# Substitutions in a minibinder against a bacterial putative PIN domain protein

Target, a putative PIN domain protein: MLLYLDTCCFNRPFDEQAQVKIRLETEAKLHIQQLILEGKYKLAWSYVLDYENNLNPYVERQSRILQWKNIAKKTCNEAESILQEVEKLQKLGLKVVDSLHIACAMYLQCAYIITTDTGMLNKNVPKITVVNPIDFVRKESAA

Starting minibinder: NESKEMVDQMISLAFDKIRKGELTSKEEIKRALRHLKFFIKLFRNSGEITDEEYRDFKKQLKDLVKEFRRR

A model of the two together, with the target as the first chain:
């Protein structure tokens, strides 16, 4: 099963951890990453993740996140079909870059896109499950 | 505009890497140009940047190639 984690999901552990929700999302995301290391799930990557991570002003965080690219089993590059899919996704009210993450995950046939971005979570996206890391862990535990 | 800022930053990073000798392969510069061209096309088509901004970014990509060749 192929999972796509977006940039905000990767960065969650570096956010201020005073809020309970943020701490829970951090723990859930770290658990998902451990399952990827154990080989239970496969990781997707994309040029969009490269682009956004390269803009991270914190070199140590950028470097930590980049290590996950080396573990990824599939990487999405540009394609005309991705542009066409972004156009469709924007009609749902998604921002352009959010649409691009989802379009990449769809192109790679990911089962889930895992995100903490409420803009993505609040849309009814066809053909892929957009899920918060807490909810993903809850589903995984019930199996 | 957040989309314009992202492109500005990516072009600046590419110039920086060329100047530091971190981006030296023709394959790497072609890949970077392909990615940047994709983003400026996407953002122009979606209305995130204007036609004038699009043309300016294309000029900056030409300057990037010139900087690469000087190395």
């Amino acid at each position: 099963m192929l999972l796509y984690l977006d940039t905000c999901c990767f960065n969650r552990p570096f956010d201020e951890q005073a809020q309970v929700k943020i701490r829970l999302e951090t723990e859930a995301k770290l658990h998902i990453q451990q399952l990827i290391l154990e080989g239970k799930y496969k990781l997707a990557w994309s040029y969009v993740l490269d682009y956004e991570n390269n803009l991270n002003p914190y070199v140590e965080r950028q470097s930590r996140i980049l290590q996950w690219k080396n573990i990824a089993k599939k990487t999405c590059n540009e394609a005309e079909s991705i542009l066409q899919e972004v156009e469709k996704l924007q009609k749902l009210g998604l921002k352009v870059v959010d649409s691009l993450h989802i379009a990449c995950a769809m192109y790679l046939q990911c089962a889930y896109i895992i995100t903490t971005d409420t803009g993505m979570l609040n849309k009814n996206v066809p053909k892929i499950t957009v899920v918060n890391p807490i909810d993903f862990v809850r589903k995984e535990s019930a199996a | 505009n957040e989309s314009k800022e992202m492109v500005d930053q990516m072009i600046s990073l590419a110039f920086d890497k060329i100047r530091k000798g971190e981006l030296t392969s023709k394959e790497e510069i072609k890949r970077a140009l392909r990615h940047l061209k994709f983003f400026i096309k996407l953002f122009r088509n979606s209305g995130e940047i204007t036609d004038e901004e699009y043309r300016d970014f294309k000029k900056q990509l030409k300057d990037l190639v010139k900087e690469f060749r000087r190395r």

All structures and changes in binding were computed predictions, not laboratory measurements.

## F38V+F39K+E48Q

With F38V+F39K+E48Q, predicted binding went down. In the starting design, Phe38 on the binder's second helix lay against target Tyr47, Glu78, Leu83 and Leu100, and Phe39 against target Tyr47, Tyr51 and Leu100. Glu48, in a binder loop, touched target Val96.

The mutant could not be placed reliably on the target. Removing two aromatic rings and bringing a charge to a largely hydrophobic surface may have been responsible, but the three effects were not separated. The starting sequence remained the working design.

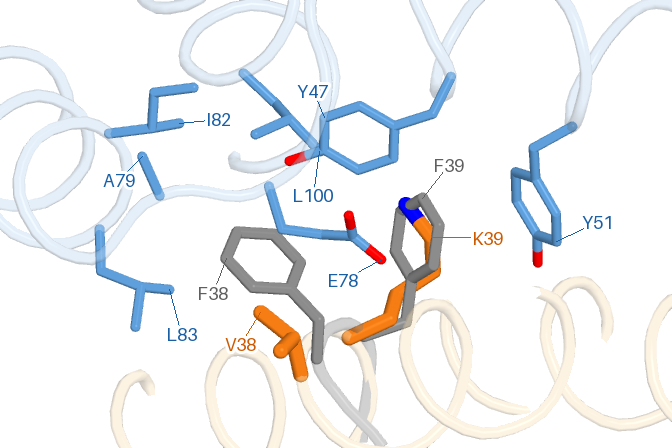
F38V and F39K overlaid on the earlier pose near target Tyr47, Tyr51, Glu78, Leu83 and Leu100, with old side chains in gray, new ones in orange and target residues in blue. The close-ups each come from a single predicted structure, whose polar contacts are dashed; the discussion ignores those that don't recur across predictions.

## S46A

Carrying S46A, the binder was predicted to attach far more firmly. Ser46, on the second helix, had only grazed target Gln90 and Val96, whereas Ala46 packed against Val96. Binder His35 also gained a hydrogen bond to target Tyr51. A methyl group probably suited the nonpolar valine better than a hydroxyl, which is costly to remove from water. This mutant became the working design.

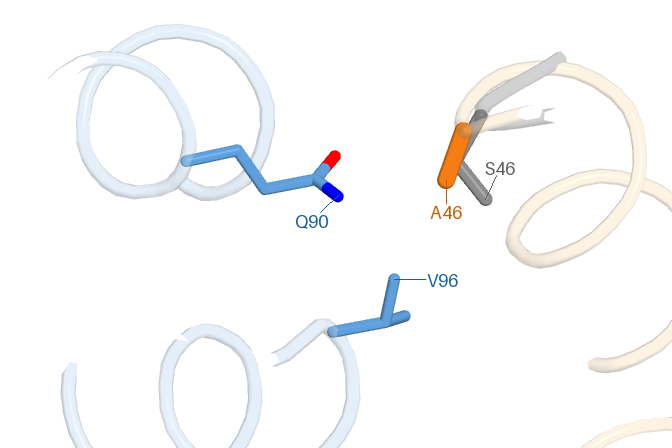
S46A beside target Gln90 and Val96.

## E48W

The prediction for E48W was a large loss in affinity. Binder Glu48 had rested against target Val96, and with tryptophan no dependable bound arrangement emerged. The indole may have been too bulky for this loop position, despite the hydrophobic partner. Glu48 was retained.

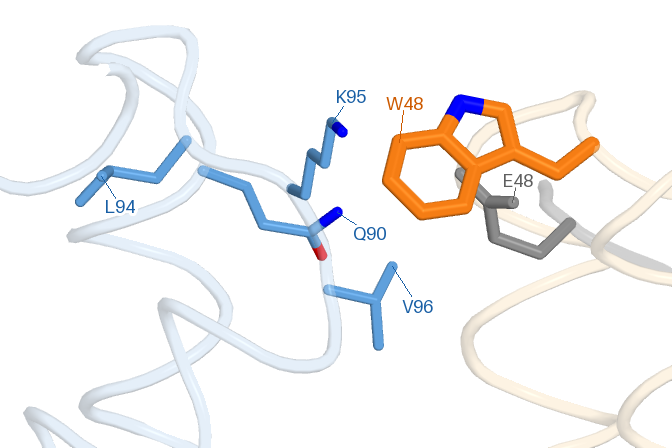
E48W with target Gln90, Leu94, Lys95 and Val96.

## F38S

When F38S was evaluated, modelled binding was weaker than that of the working design. The ring's contacts with target Tyr47, Glu78, Leu83 and Leu100 gave way to a marginal contact between serine and Leu83, and the binder shifted.

On its first helix, Met6 gained contacts with target Tyr51 and Glu52, and Gln9 with target Asn54, but Met10 left target Leu55 and Leu13 left Asn54. The salt bridge from binder Arg34 to target Glu78 also broke. In this background the ring appeared to hold the binder in position, and the substitution was not kept.

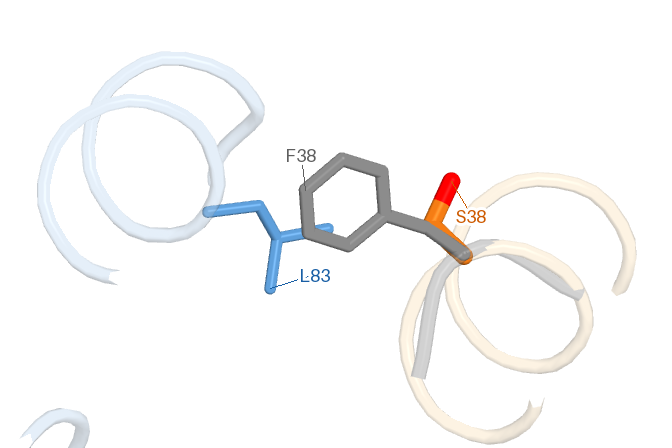
F38S near target Leu83, with the previous binder superposed on the new pose.

## Q9M+M10K

The binder bearing Q9M+M10K was expected to engage the target far less tightly than the working design. On the first helix, Gln9 had contacted target Leu55, and Met10 had lain against target Tyr51 and Leu55. No reliable complex was obtained for the mutant, which was discarded. A lysine charge on that nonpolar patch was a plausible cause, although Q9M could have contributed.

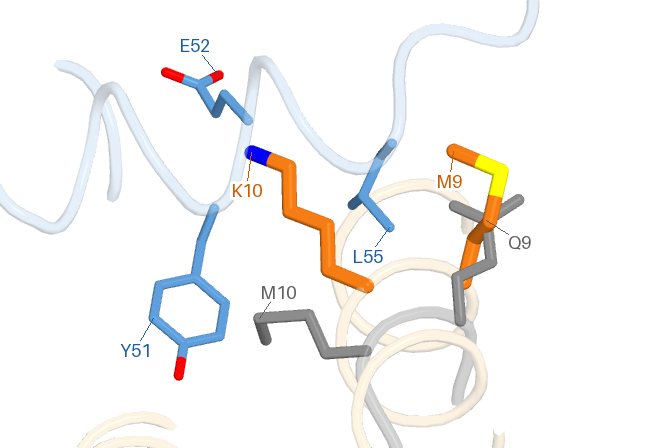
Q9M+M10K overlaid on the earlier pose beside target Tyr51, Glu52 and Leu55.

## H35N

With H35N, predicted binding fell sharply. His35, on the second helix, had packed against target Tyr47 and Tyr51 and hydrogen-bonded to Tyr51 and Glu78. Asn35 only brushed target Glu78 and Leu83.

The binder moved, and its Glu48 gained a hydrogen bond to the backbone of target Val96. However, binder Met10, Phe38 and Lys41 lost their respective contacts with target Leu55, Glu78 and Leu83. With these neighbours, the smaller amide apparently could not take over the bridging role of the imidazole. The working design was unchanged.

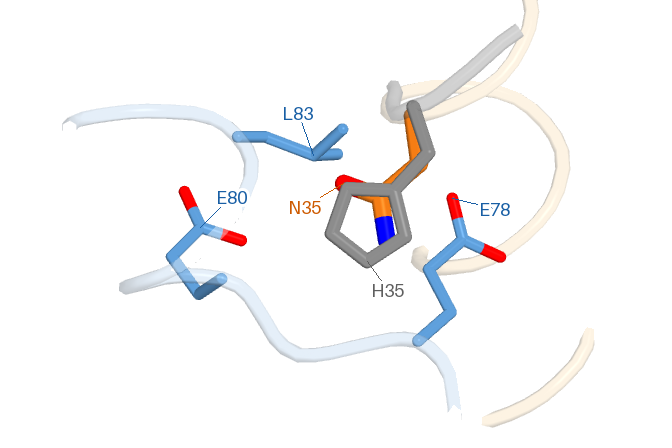
H35N near target Glu78, Glu80 and Leu83, with the previous binder superposed on the new pose.

## A32S+H35N+F38S

Carrying A32S+H35N+F38S, the binder was predicted to attach much more firmly. All three positions lay on the second helix. Ser32, like the alanine before it, hardly reached target Tyr51. Asn35 kept the histidine's packing against target Tyr47 and Tyr51, though not its hydrogen bonds. Ser38 replaced the broad contacts of phenylalanine with a hydrogen bond to target Glu78 and packing against Leu83.

Elsewhere, binder Met6 gained contacts with target Leu55 and Val97, and binder Glu48 with target Lys95, while binder Lys41 and Leu42 left target Leu83.

H35N and F38S had each been unfavorable alone, so the effects were not additive. Shrinking two residues about one turn apart may have let the helix settle as neither change could alone, although a role for A32S was not excluded. All three were carried forward.

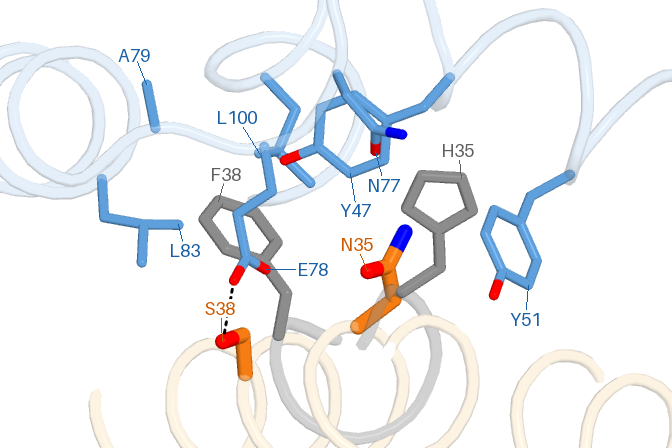
H35N and F38S among target Tyr47, Tyr51, Glu78, Leu83 and Leu100.

## S32M+L36I

On evaluation, S32M+L36I gave stronger modelled binding than the working design. Binder Met32 packed against target Tyr51, which serine had scarcely reached. One turn along the helix, Ile36 stayed at the fringe of the same ring, as leucine had. Binder Met6 lost its contact with target Leu55.

The long, polarizable methionine side chain meeting an aromatic ring offered the simplest explanation, but neither substitution was tested alone. Both entered the working design.

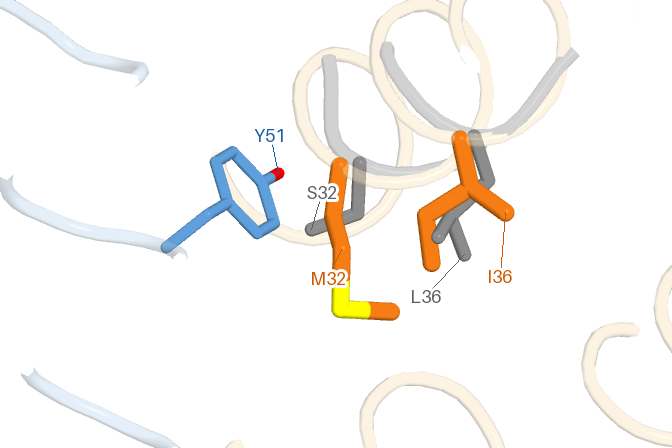
S32M+L36I beside target Tyr51.

## M10I+M32V+S38D

The prediction for M10I+M32V+S38D pointed to a large drop in affinity. Binder Ile10 kept methionine's contact with target Tyr51 but not with Leu55, and Val32 had no stable contact where Met32 had met Tyr51. Asp38 lacked serine's hydrogen bond to target Glu78 and only skimmed Leu83. The salt bridge from binder Glu2 to target Lys95 disappeared, as did the packing of binder Leu13 and Asn35 against target Asn54 and Tyr47, respectively.

The shorter, β-branched side chains probably lacked reach, and aspartate may have been repelled by Glu78. None of the substitutions was kept.

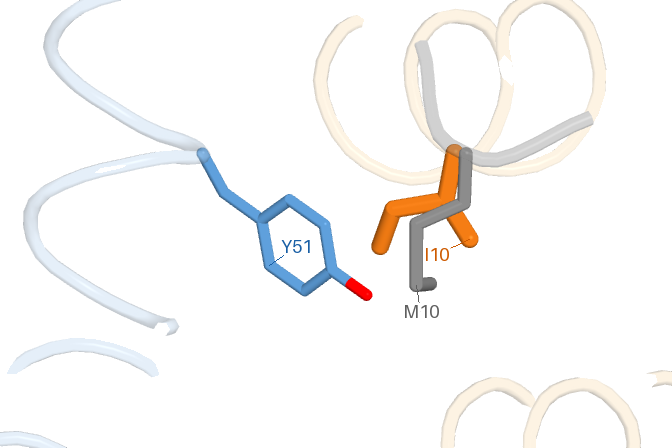
M10I near target Tyr51, with the previous binder superposed on the new pose.

## R31Q+E48D

The binder bearing R31Q+E48D was expected to engage the target less tightly than the working design. On the second helix, Arg31 had lightly touched target Tyr51 and Asn77, and Gln31 packed against Asn77. Binder Glu48 had packed against target Val96 and hydrogen-bonded to its backbone, whereas the shorter Asp48 hardly reached it.

Binder Asn35 exchanged its hydrogen bond to target Tyr51 for bonds to Asn77 and the Glu78 backbone. Binder Met6 replaced Met10 against target Leu55, and the salt bridge to target Lys95 was lost. The new contacts apparently did not compensate for those given up, and the mutant was set aside.

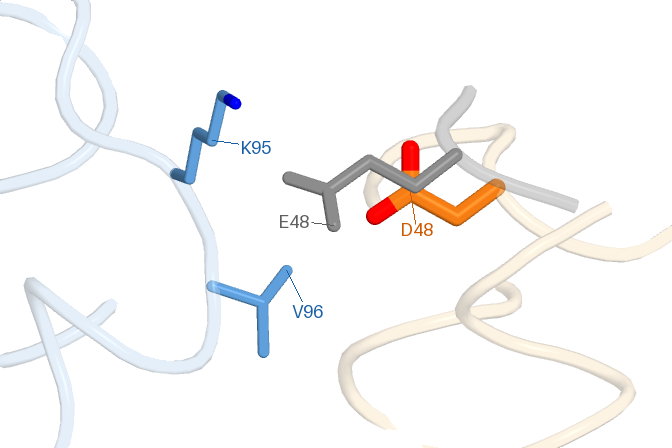
E48D beside target Lys95 and Val96.

## R34G+E48D

With R34G+E48D, predicted binding stayed about the same. Position 34, on the second helix, made only a glancing contact with target Glu78 as either arginine or glycine. Asp48 again gave up the backbone hydrogen bond to target Val96, and binder Glu2 lost its salt bridge to target Lys95. Arg34 no longer formed its original salt bridge in the working design, which may explain why it seemed dispensable. The pair was not adopted.

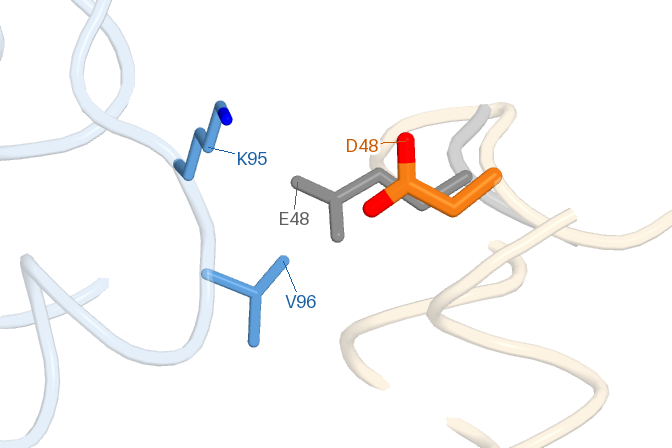
E48D with target Lys95 and Val96.

## N35L+E48F

Carrying N35L+E48F, the binder was predicted to attach far less firmly. Binder Asn35 had packed against target Tyr47 and Tyr51 and hydrogen-bonded to the latter, while Glu48 had bonded to the backbone of target Val96. The mutant had no well-defined placement and was dropped. Neither new side chain could form those hydrogen bonds, and phenylalanine at position 48 may, like tryptophan, have been too large.

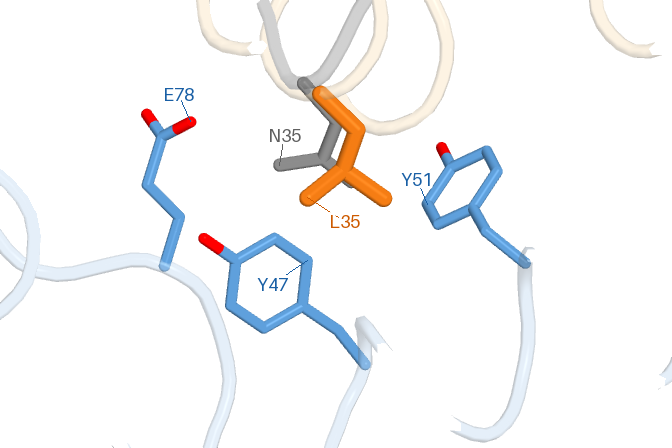
N35L overlaid on the earlier pose near target Tyr47, Tyr51 and Glu78.

## M6Q+M10G+F43Y

For M6Q+M10G+F43Y, the computed outcome was a large loss in affinity. Binder Gln6 hydrogen-bonded to target Glu52 in place of methionine's packing against Val97. Gly10 retained only a trace of contact with target Leu55 and none with Tyr51. On the second helix, Tyr43 lay against target Val96 and Val97, as phenylalanine had. Binder Asn35, Ser38 and Leu42 lost their respective contacts with target Tyr47, Leu83 and Val86.

Stripping nonpolar surface from the first helix, with a glycine that could also destabilize it, was a likely cause, though the added hydroxyl might have mattered too. The mutant was not retained.

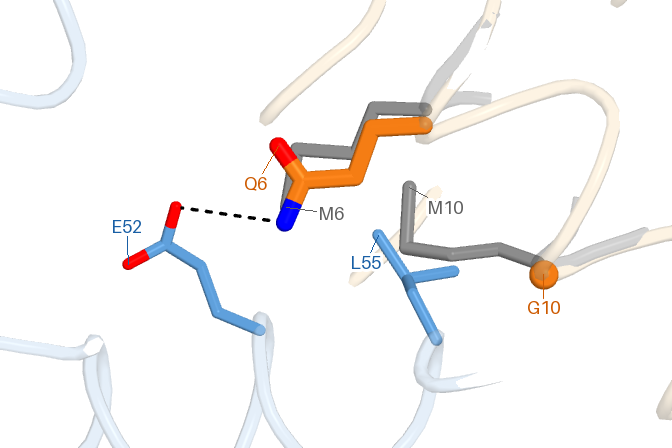
M6Q and M10G near target Glu52 and Leu55, with the previous binder superposed on the new pose.

## M6L+Q9N+I36T

When M6L+Q9N+I36T was evaluated, modelled binding was weaker than that of the working design. Binder position 6 switched from target Val97 to Tyr51 and Leu55, and the shorter Asn9 nearly lost glutamine's contact with Leu55. Thr36 hydrogen-bonded to target Tyr51, which isoleucine had only grazed, but binder Asn35 lost its own bond to that tyrosine and Ser38 left target Leu83. The new hydrogen bond thus seemed merely to replace an existing one while packing loosened elsewhere. The working design stood.

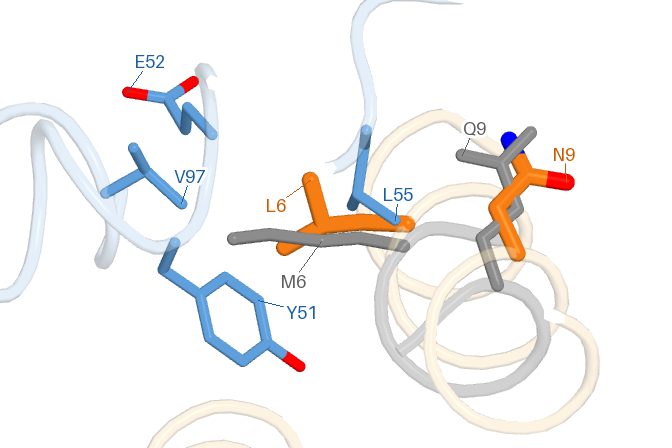
M6L and Q9N with target Tyr51, Glu52, Leu55 and Val97.

## M10L

The binder bearing M10L was expected to engage the target about as tightly as the working design. Leu10 reproduced methionine's packing against target Tyr51 and Leu55. Binder Asn35 gained a hydrogen bond to target Glu78, and binder Met6 lost contact with target Val97. The position therefore appeared to need a nonpolar side chain spanning Tyr51 and Leu55, which isoleucine and glycine had not done in their mutants. With no predicted gain, Met10 was kept.

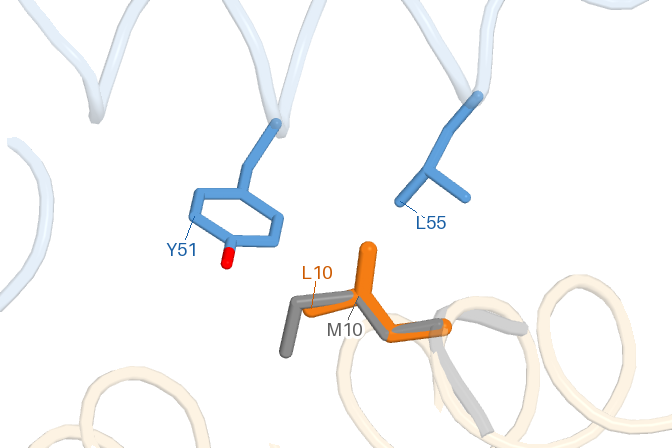
M10L beside target Tyr51 and Leu55.

## E48D

With E48D alone, predicted binding was essentially unchanged. Aspartate lost the backbone hydrogen bond and most of the packing at target Val96, and the salt bridge between binder Glu2 and target Lys95 disappeared. These interactions therefore seemed to contribute little. The result also suggested that the decline with R31Q+E48D had come from R31Q, alone or in combination. Glu48 remained in the working design.

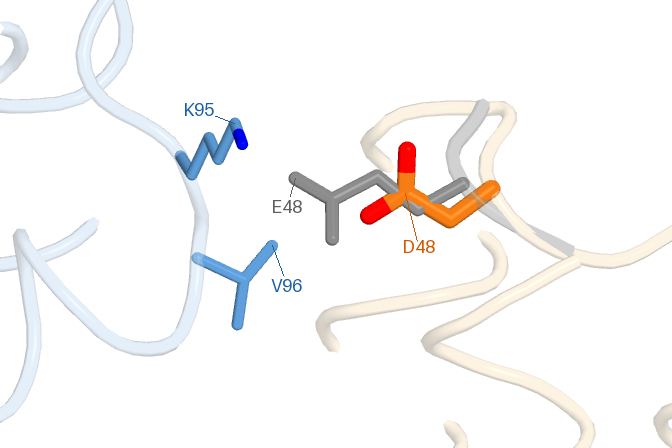
E48D next to target Lys95 and Val96.

## F43I

Carrying F43I, the binder was predicted to attach much less firmly. Binder Phe43 had covered both Val96 and Val97 of the target, whereas Ile43 reached only Val96, and the binder shifted. Its Glu2 left target Lys95 and came close to the like-charged target Asp98. Binder Gln9 and Leu13 moved onto target Tyr51, while Met10 lost target Leu55 and Leu13 lost target Asn54. The broad ring probably fixed the binder's orientation by spanning both valines. The substitution was rejected.

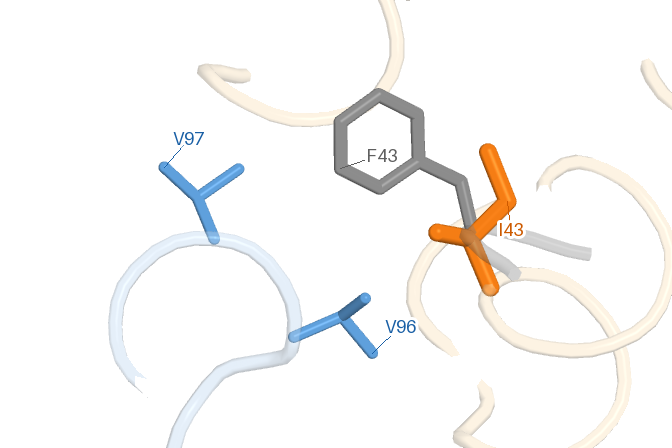
F43I beside target Val96 and Val97.

## Final design: A32M+H35N+L36I+F38S+S46A

The best design was the one obtained with S32M+L36I. It had a confidently modelled interface and was predicted to bind far better than the starting minibinder.

Final sequence: NESKEMVDQMISLAFDKIRKGELTSKEEIKRMLRNIKSFIKLFRNAGEITDEEYRDFKKQLKDLVKEFRRR

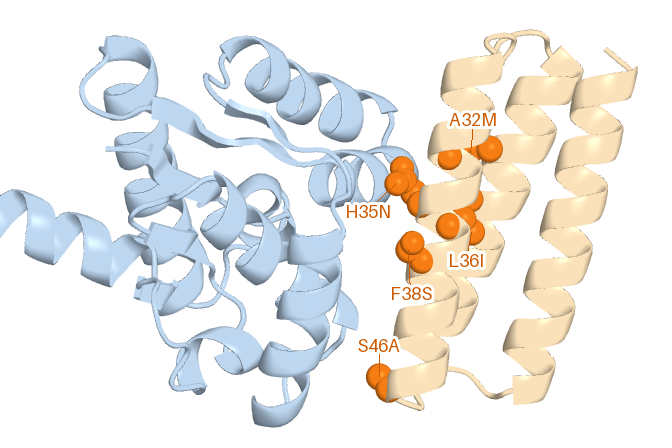
The final complex, with the target in pale blue, the binder in pale orange and the side chains that differ from the start as orange spheres.

## What the predictions favored at this target

The predictions favored a largely nonpolar face across two binder helices. On the first, position 10 was best served by methionine or leucine spanning target Tyr51 and Leu55, flanked by Met6, Gln9 and Leu13. On the second, an aromatic ring was favored at position 43, over target Val96 and Val97, as was alanine over serine at position 46. Binder Phe39 covered target Tyr47, Tyr51 and Leu100, and Leu42 covered target Val86, Val96 and Leu100, although neither was varied alone.

Near target Tyr51 and Glu78, the small polar binder residues Asn35 and Ser38 were favored when introduced together alongside A32S, but not singly. Met32, reaching Tyr51 and accompanied by Ile36, improved predicted binding further. Loop position 48 accepted glutamate or aspartate.

The predictions disfavored bulky aromatics at binder position 48 and isoleucine at 43. On the less direct evidence of combined substitutions, they also argued against lysine at 10 or 39, glycine at 10, short branched side chains at 10 and 32, and an acidic residue at 38 beside target Glu78.